Engineer: The target is an anti-sigma factor antagonist from Alteromonas sediminis, and the site is a mostly helical surface with a few loop residues.

The target sequence is: MIMHIVHQQKNDGYLTVKVSGEMDSSRCAKVQPTIETIIQNGAQATVELDMSRVTFLDSSGVGLIVFMFKRLKATGGDLKLHSVNGQPRELIELLRIDKAMDVSWTHKETHRLAS

The starting nanobody is: QVQLAESGGGLVQPGGSLRLSCSASGGLSGIHIMGWYRQAPGKQRELVASIIIVEGDFTNYADSVKGRFTISRDNVEKRVYLEMNNLKPEDTAVYYCNALVGSTFYWGQGTQVTVSS

Modelled complex:
């Protein structure tokens, strides 16, 4: 499984970054230069990390997310996690990361429209 | 591999203080997360506080303990503490030290904290 980071940029103080695959020690180490670039481009802006295609998260992945959060907050920016699901959601809820930063789960609830 | 041992539990009156300590041995390396969980009778185990061992450390607390409890670690990074102030009867539980390394959770055996008048 290959970890990909694809980022999109908006001209309203808001930067969307898409991540896919597994966020473990080896894969997080490989994307470190890309993460540094995202932090620089997201200075004083809100970075939204789209995790809809992230399938696995371990302590290294959590560490990377927190690293980004702390670096962005230091510049006056912010980090938001978007569309977190599956095992990554279970871990983020367990560690209460969603109480320390803005996290949204799935972007669509399957049963709301049927009622 | 990783072995965790808690100490510092006991009986205390409401408003009192306790300091829990957790020693870790074995292969703690790289980015890891340590924390304290608690389980009261008839309830599920819940996170009390966590510390993510990264640059500058990152701490997180359950809402029910925020402002009263403080998680910390020592300089050698092999021991984690939970300072518990202004204790309330609802803090009564078995407190467990926990470590997450990679995808593996390690647990201590627990220490009892009882808050009663």
């Amino acid at each position: 499984m290959i970890m990909h980071i694809v980022h999109q940029q908006k001209n309203d103080g808001y930067l969307t970054v898409k991540v896919s695959g597994e966020m473990d020690s080896s894969r997080c180490a490989k994307v470190q230069p890309t993460i540094e670039t995202i932090i620089q481009n997201g200075a004083q802006a809100t970075v939204e990390l789209d995790m809809s295609r992230v399938t696995f998260l371990d302590s290294s992945g959590v560490g990377l997310i927190v690293f980004m959060f702390k670096r962005l907050k230091a510049t006056g920016g912010d980090l938001k996690l978007h569309s977190v699901n599956g095992q990554p959601r279970e871990l983020i809820e367990l560690l209460r990361i969603d109480k320390a930063m803005d996290v949204s789960w799935t972007h669509k609830e399957t049963h709301r429209l049927a009622s | 591999q990783v072995q965790l041992a808690e100490s510092g539990g006991g009986l205390v009156q409401p408003g009192g203080s306790l300091r829990l300590s957790c020693s870790a041995s074995g292969g703690l390396s790289g980015i890891h997360i340590m924390g304290w969980y608690r389980q009261a009778p008839g309830k599920q185990r819940e996170l009390v506080a966590s510390i993510i061992i990264v640059e500058g450390d990152f701490t997180n607390y359950a809402d029910s303990v925020k402002g009263r409890f403080t998680i910390s670690r020592d300089n050698v990074e092999k021991r984690v503490y939970l300072e518990m102030n202004n204790l309330k009867p609802e803090d009564t539980a078995v407190y467990y030290c926990n470590a997450l390394v990679g995808s593996t959770f390690y647990w201590g055996q627990g220490t009892q904290v009882t808050v009663s008048s």

Analyst: Every structure and binding effect here comes from computation, with nothing measured. Numbering is sequential along each chain, with no antibody scheme.

Engineer: In the binder's CDR3, Leu100 rests against target Ser59 and Leu91. Does the L100D mutant retain less affinity than the starting design?

Analyst: Yes, far less is predicted, and no reliable bound arrangement emerges. A carboxylate is probably costly to bury beside a leucine. The start remains the incumbent, our best design so far.

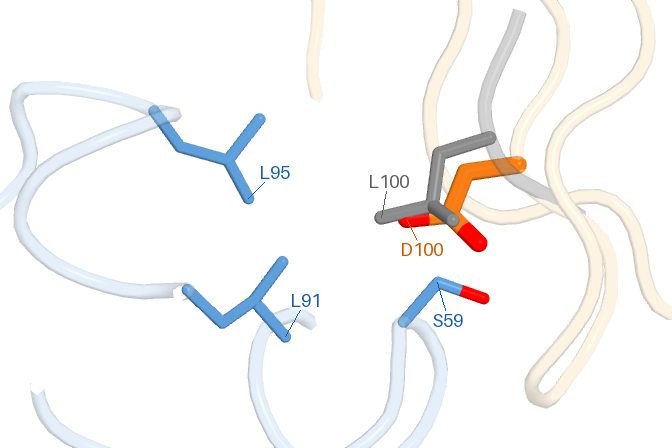
L100D near target Ser59, Leu91 and Leu95, with the old side chain gray, the new one orange and target residues blue. These views use one predicted model apiece and draw its polar contacts as dashes; some don't hold up in repeat predictions, and the text doesn't count them.

Engineer: In CDR2, Ile52 grazes target Val62, Val66 and Ile97, Asp57's backbone hydrogen-bonds to target Lys70, and Phe58 lies against target Val66, Phe69, Lys70 and Ala100. Tell me what I52K, D57R and F58V do to affinity.

Analyst: They lower predicted affinity sharply, leaving the binder's placement uncertain. Losing the ring and adding positive charges near target Lys70 could both hurt.

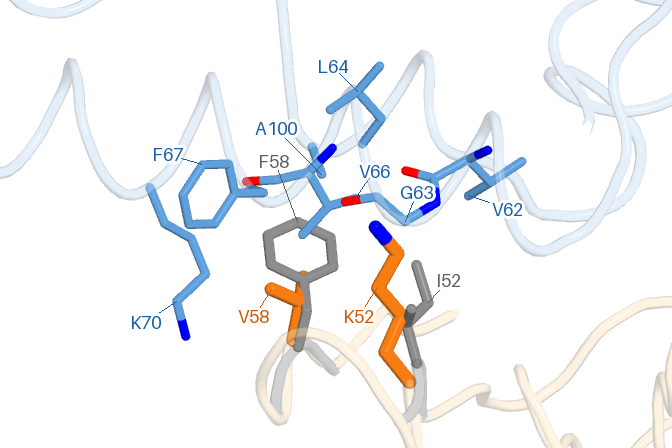
F58V and I52K laid onto the earlier pose, near target Val62, Val66, Lys70 and Ala100.

Engineer: CDR1's Ile31 touches target Ser60 and Gly63, and both it and CDR3's Gly102 make backbone hydrogen bonds to target Ser59. Changing them along with binder Ile52, as I31L, I52V and G102S, would impair recognition. True?

Analyst: True, as modelled. Binder Val52 meets target Val66 and binder Ser102 keeps the backbone bonds, but Leu31 has no lasting hold on the target. That loss may matter, though no mutation is isolated.

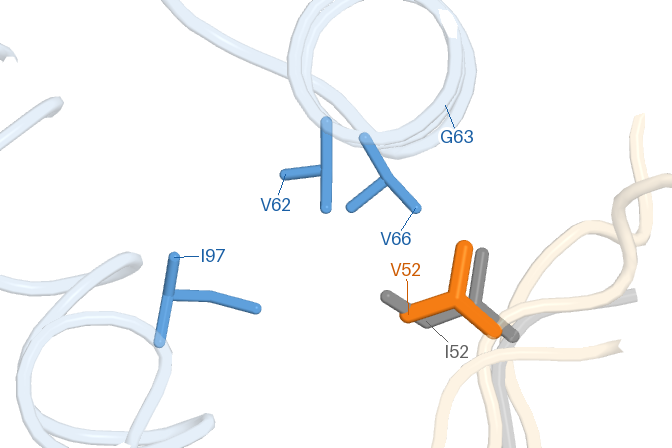
I52V beside target Val62, Gly63, Val66 and Ile97.

Engineer: His32 in CDR1 and Val101 in CDR3 only brush target Ser59, while binder Phe58 has its patch around target Phe69. Would H32L, F58Y and V101Q make binding worse or better?

Analyst: Worse, by prediction. Binder Leu32 settles against target Ser59 and binder Gln101 stays marginal, while Tyr58 loses the target's Lys70. Blame cannot be divided from this mutant alone.

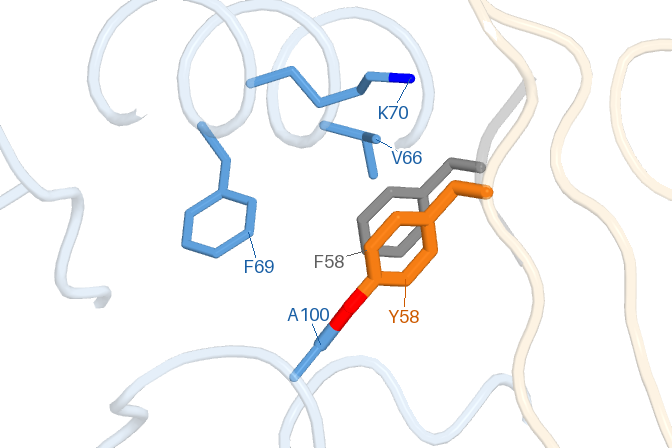
F58Y among target Val66, Phe69, Lys70 and Ala100.

Engineer: Ile53 in CDR2 has no persistent target contact. Identify the impact of I53N on binding strength.

Analyst: Computed strength increases, making this the incumbent. Asn53 also stays off the target, but binder Val54 gains contact with target Gly63 and Phe67, and binder Ile31 with target Ser59. Asparagine may let the loop seat its neighbours better.

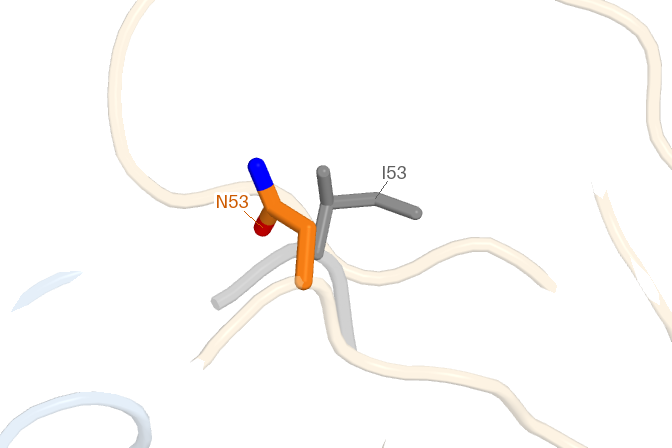
I53N, with no target residue close enough to draw.

Engineer: What happens with F58Y alone, changing the binder ring that touches target Val66, Phe69, Lys70 and Ala100?

Analyst: Binding is expected to deteriorate. Tyrosine again loses target Lys70, and binder framework Tyr37 leaves target Leu94. The added hydroxyl seems poorly suited to this largely nonpolar patch.

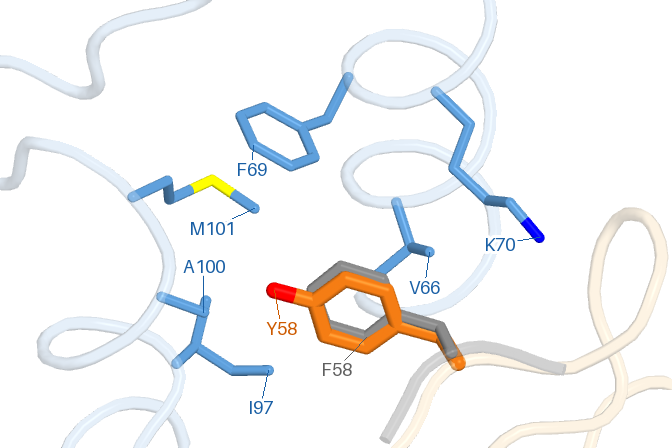
F58Y with target Val66, Phe69, Lys70, Ile97 and Ala100.

Engineer: CDR2's Val54 sits against target Gly63, Val66 and Phe67, its backbone bonded to Lys70. Does V54M retain less affinity than the incumbent?

Analyst: Yes, it is predicted to retain less. Methionine touches target Val66, Phe67 and Lys70 but gives up Gly63 and the hydrogen bond. Compact valine probably fits better over the space a glycine leaves on a helix.

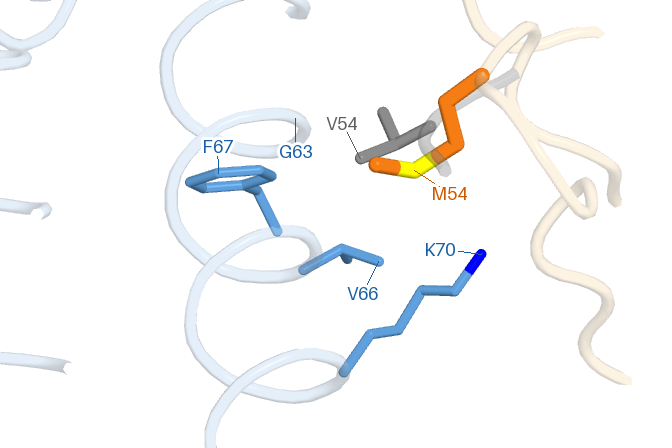
V54M beside target Gly63, Val66, Phe67 and Lys70.

Engineer: Binder Ile31 now contacts target Ser59 and Ser60. In CDR3, Ser103 meets target Phe56, and Phe105 target Leu91 and Leu94. Tell me what I31F, S103Q and F105A do to affinity.

Analyst: They leave predicted affinity about unchanged, so the incumbent stays. Binder Phe31 reaches target Gly63 but drops the backbone bond to Ser59. Gln103 keeps the target's Phe56, and Ala105 falls away from the target. Gains and losses may cancel.

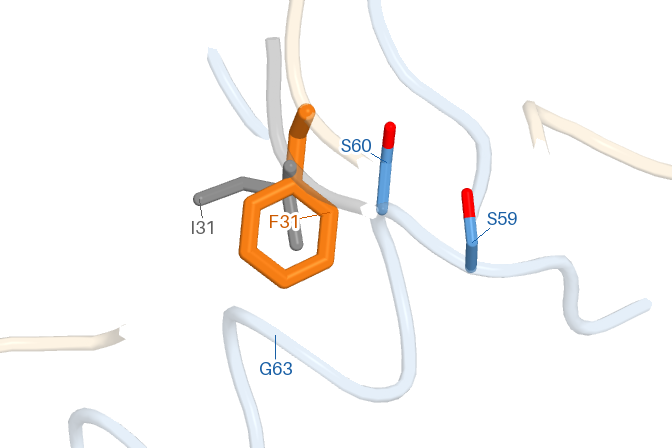
I31F near target Ser59, Ser60 and Gly63.

Engineer: I31M, replacing that same isoleucine against target Ser59 and Ser60, would impair recognition. True?

Analyst: Not true; modelled recognition improves, and I31M joins I53N in the incumbent. Methionine keeps both target serines and the backbone bond to Ser59 while adding Gly63. Its flexible, unbranched chain plausibly allows a fit that leucine and phenylalanine miss in their mutants.

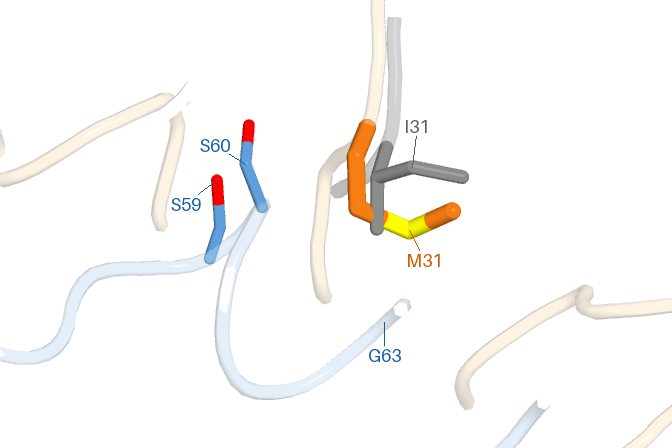
I31M near target Ser59, Ser60 and Gly63.

Engineer: CDR2's Gly56 bonds through its backbone to target Lys70. Would G56Y make binding worse or better?

Analyst: Worse, in the prediction. Tyrosine keeps that bond and leans on the lysine, but binder Glu55 loses its own backbone bond there. The turn may depend on glycine's conformational freedom.

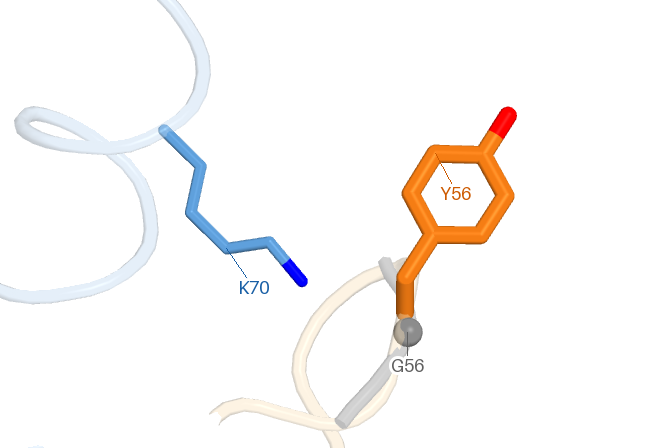
G56Y beside target Lys70.

Engineer: Binder His32 skims target Ser59, CDR2's Ser50 skims target Leu95, and binder Phe105 rests on target Leu94. Identify the impact of H32Y, S50F and F105H.

Analyst: Predicted binding strength increases, and all three enter the incumbent. Binder Phe50 lies against target Leu95 and Ile97, while binder Tyr32 and His105 make only glancing contact. Binder Ile52 gains target Val66, and framework Asn60 gains bonds to the target backbone at Leu95 and Arg96. A ring covering hydrophobic surface is a plausible explanation, but S50F is not tested alone.

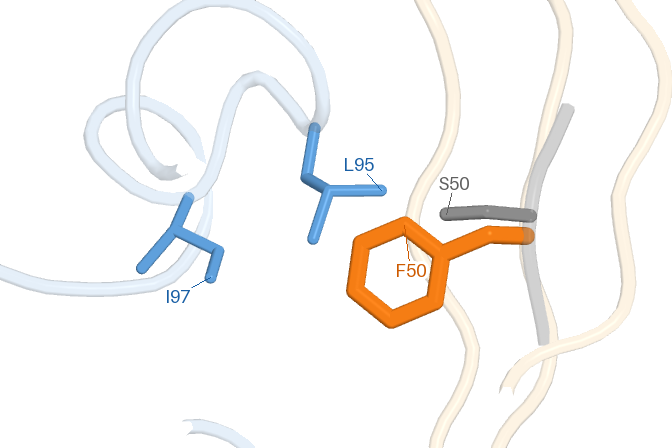
S50F beside target Leu95 and Ile97.

Engineer: Binder Phe58 covers the patch around target Phe69, binder Leu100 touches target Ser59 and Leu91, and binder His105 grazes target Leu91 and Leu94. What happens with F58M, L100D and H105S?

Analyst: Computed binding deteriorates greatly, and the binder docks differently. Its Met58 moves to target Ser59 and Val62, its Asp100 meets target Phe69 and forms a salt bridge with Lys70, and its Ser105 brushes target Lys73. The new ion pair apparently cannot replace the hydrophobic anchors.

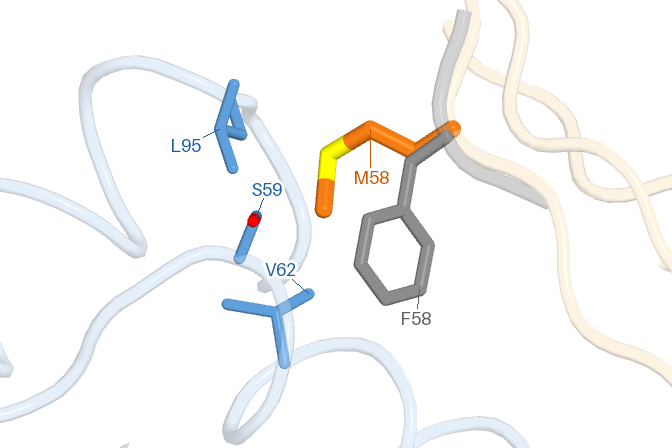
F58M near target Ser59, Val62 and Leu95, with the old binder laid onto the new pose.

Engineer: Binder Val54 still engages target Gly63, Val66, Phe67 and Lys70. Does V54Y retain less affinity than the incumbent?

Analyst: Yes, far less by prediction. Tyrosine keeps only target Phe67. As with methionine, a larger side chain probably holds the loop away from the helix.

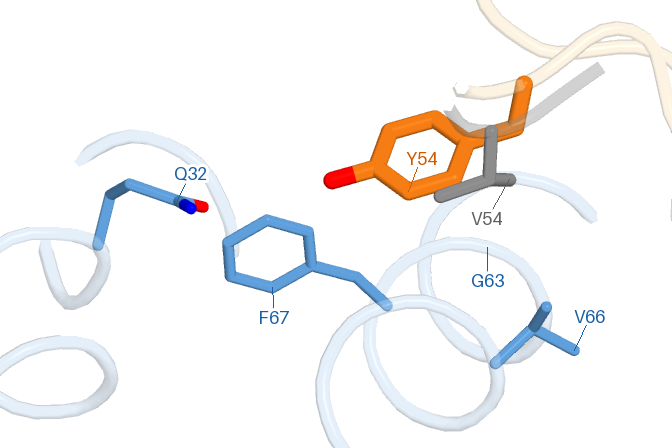
V54Y with target Gln32, Gly63, Val66 and Phe67.

Engineer: Binder Ile52 touches target Val66. CDR2's Glu55 lies on target Phe67 and pairs with Arg71, and its backbone, like binder Gly56's, bonds to target Lys70. Tell me what I52V, E55D and G56N do to affinity.

Analyst: They lower modelled affinity greatly. The contacts with target Val66 and Phe67 survive, but the salt bridge and those backbone bonds go, although binder Asp57 gains one to target Lys70. Aspartate may be too short, and asparagine may distort the turn.

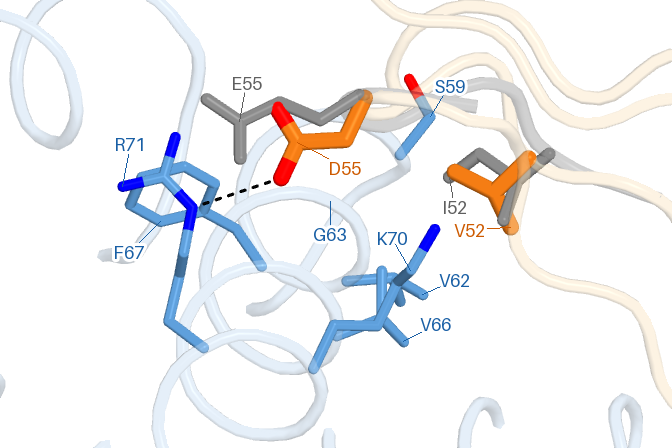
E55D and I52V near target Val66, Phe67, Lys70 and Arg71.

Engineer: Binder Gly102 bonds to target Ser59 through its backbone. G102Y would impair recognition. True?

Analyst: Not true; predicted recognition stays about steady, and the incumbent stands. Tyrosine preserves the bonding and adds contact with target Ser25, Asp58 and Ser60. The backbone seems to be what counts here.

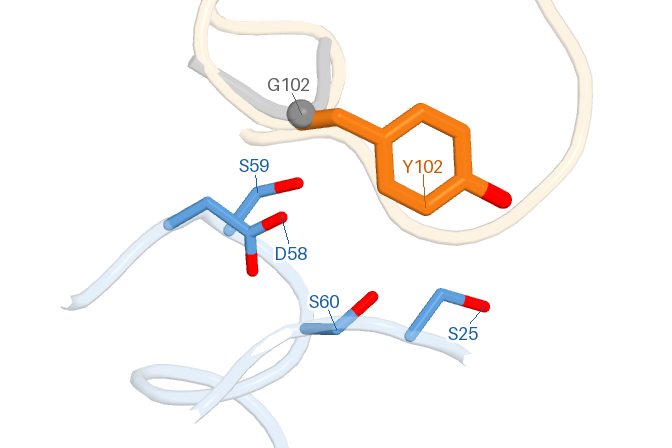
G102Y among target Ser25, Asp58, Ser59 and Ser60.

Engineer: Binder Met31 spans target Ser59, Ser60 and Gly63. Would M31P make binding worse or better?

Analyst: Much worse, as computed. Proline keeps the backbone bond to target Ser59 but nestles only against Ser60, and binder Ile52 loses target Val66. The rigid ring probably lacks methionine's reach and constrains CDR1.

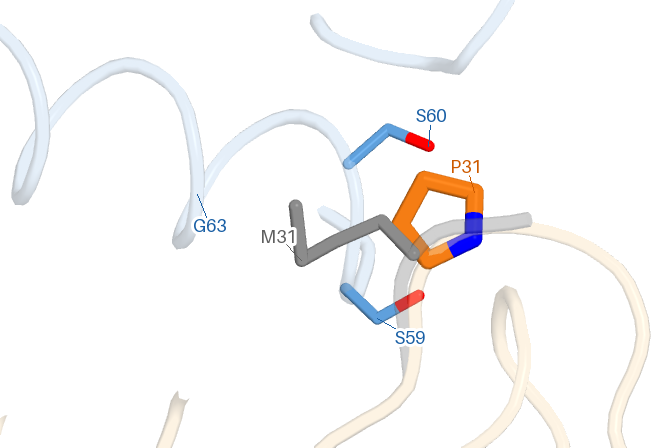
M31P near target Ser59, Ser60 and Gly63.

Engineer: Binder Val101 hardly reaches target Ser59. Identify the impact of V101Y.

Analyst: Expected binding strength decreases. Tyrosine is just as peripheral, yet binder Tyr37, Phe50 and Ile52 lose target Leu94, Ile97 and Val66, respectively. The local contacts do not explain why.

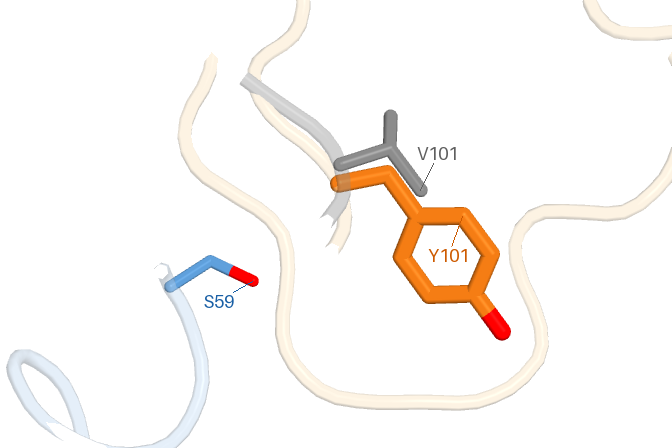
V101Y beside target Ser59.

Engineer: Binder Gly56 bonds to target Lys70, which binder Asp57 now only grazes, and binder Gly102 bonds to target Ser59. What happens with G56Y, D57E and G102M?

Analyst: Binding is predicted to deteriorate sharply. Binder Met102 keeps its bonds and Glu57 stays marginal. Binder Tyr56 leans on target Lys70 and Arg71 without the backbone bond, and binder Val54 loses target Val66 and its bond to Lys70. A disturbed CDR2 turn would fit G56Y alone, though the other mutations may contribute.

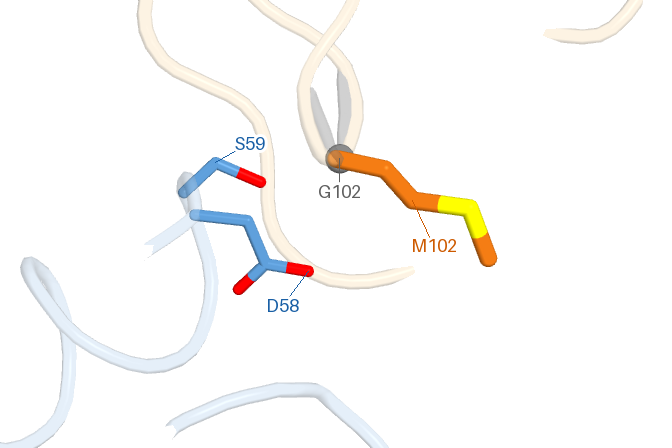
G102M beside target Asp58 and Ser59.

Engineer: Which design is best overall?

Analyst: The incumbent carrying I31M, H32Y, S50F, I53N and F105H. It is predicted to bind far better than the start, with a confidently modelled interface.

Its sequence is: QVQLAESGGGLVQPGGSLRLSCSASGGLSGMYIMGWYRQAPGKQRELVAFIINVEGDFTNYADSVKGRFTISRDNVEKRVYLEMNNLKPEDTAVYYCNALVGSTHYWGQGTQVTVSS

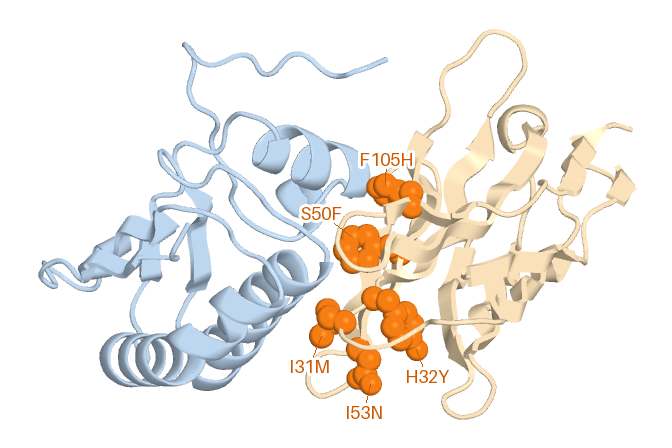
The final complex, with the target pale blue, the binder pale orange and side chains that differ from the start as orange spheres.

Engineer: What does this target want from a binder?

Analyst: The predictions favor well-fitted nonpolar side chains over its helices: flexible Met31 across target Ser59, Ser60 and Gly63, compact Val54 against target Gly63, Val66 and Phe67, and Phe58, without a hydroxyl, beside target Phe69. Binder Leu100 on target Leu91 belongs with them, as does binder Phe50 on target Leu95 and Ile97, though its support comes from a combined mutant.

They also favor keeping the polar framework of the interface. The backbones of binder residues 31 and 102 hold target Ser59, those of binder 54 to 56 hold target Lys70, binder Glu55 pairs with target Arg71, and binder Asn60 bonds to the target backbone. Within CDR2, asparagine at 53 and glycine at 56 are preferred, perhaps for loop shape.

On the binder, the predictions argue against aspartate at 100, proline at 31, larger residues at 54, and tyrosine at 56, 58 or 101. Extra contact alone, as with tyrosine at 102, need not raise predicted affinity.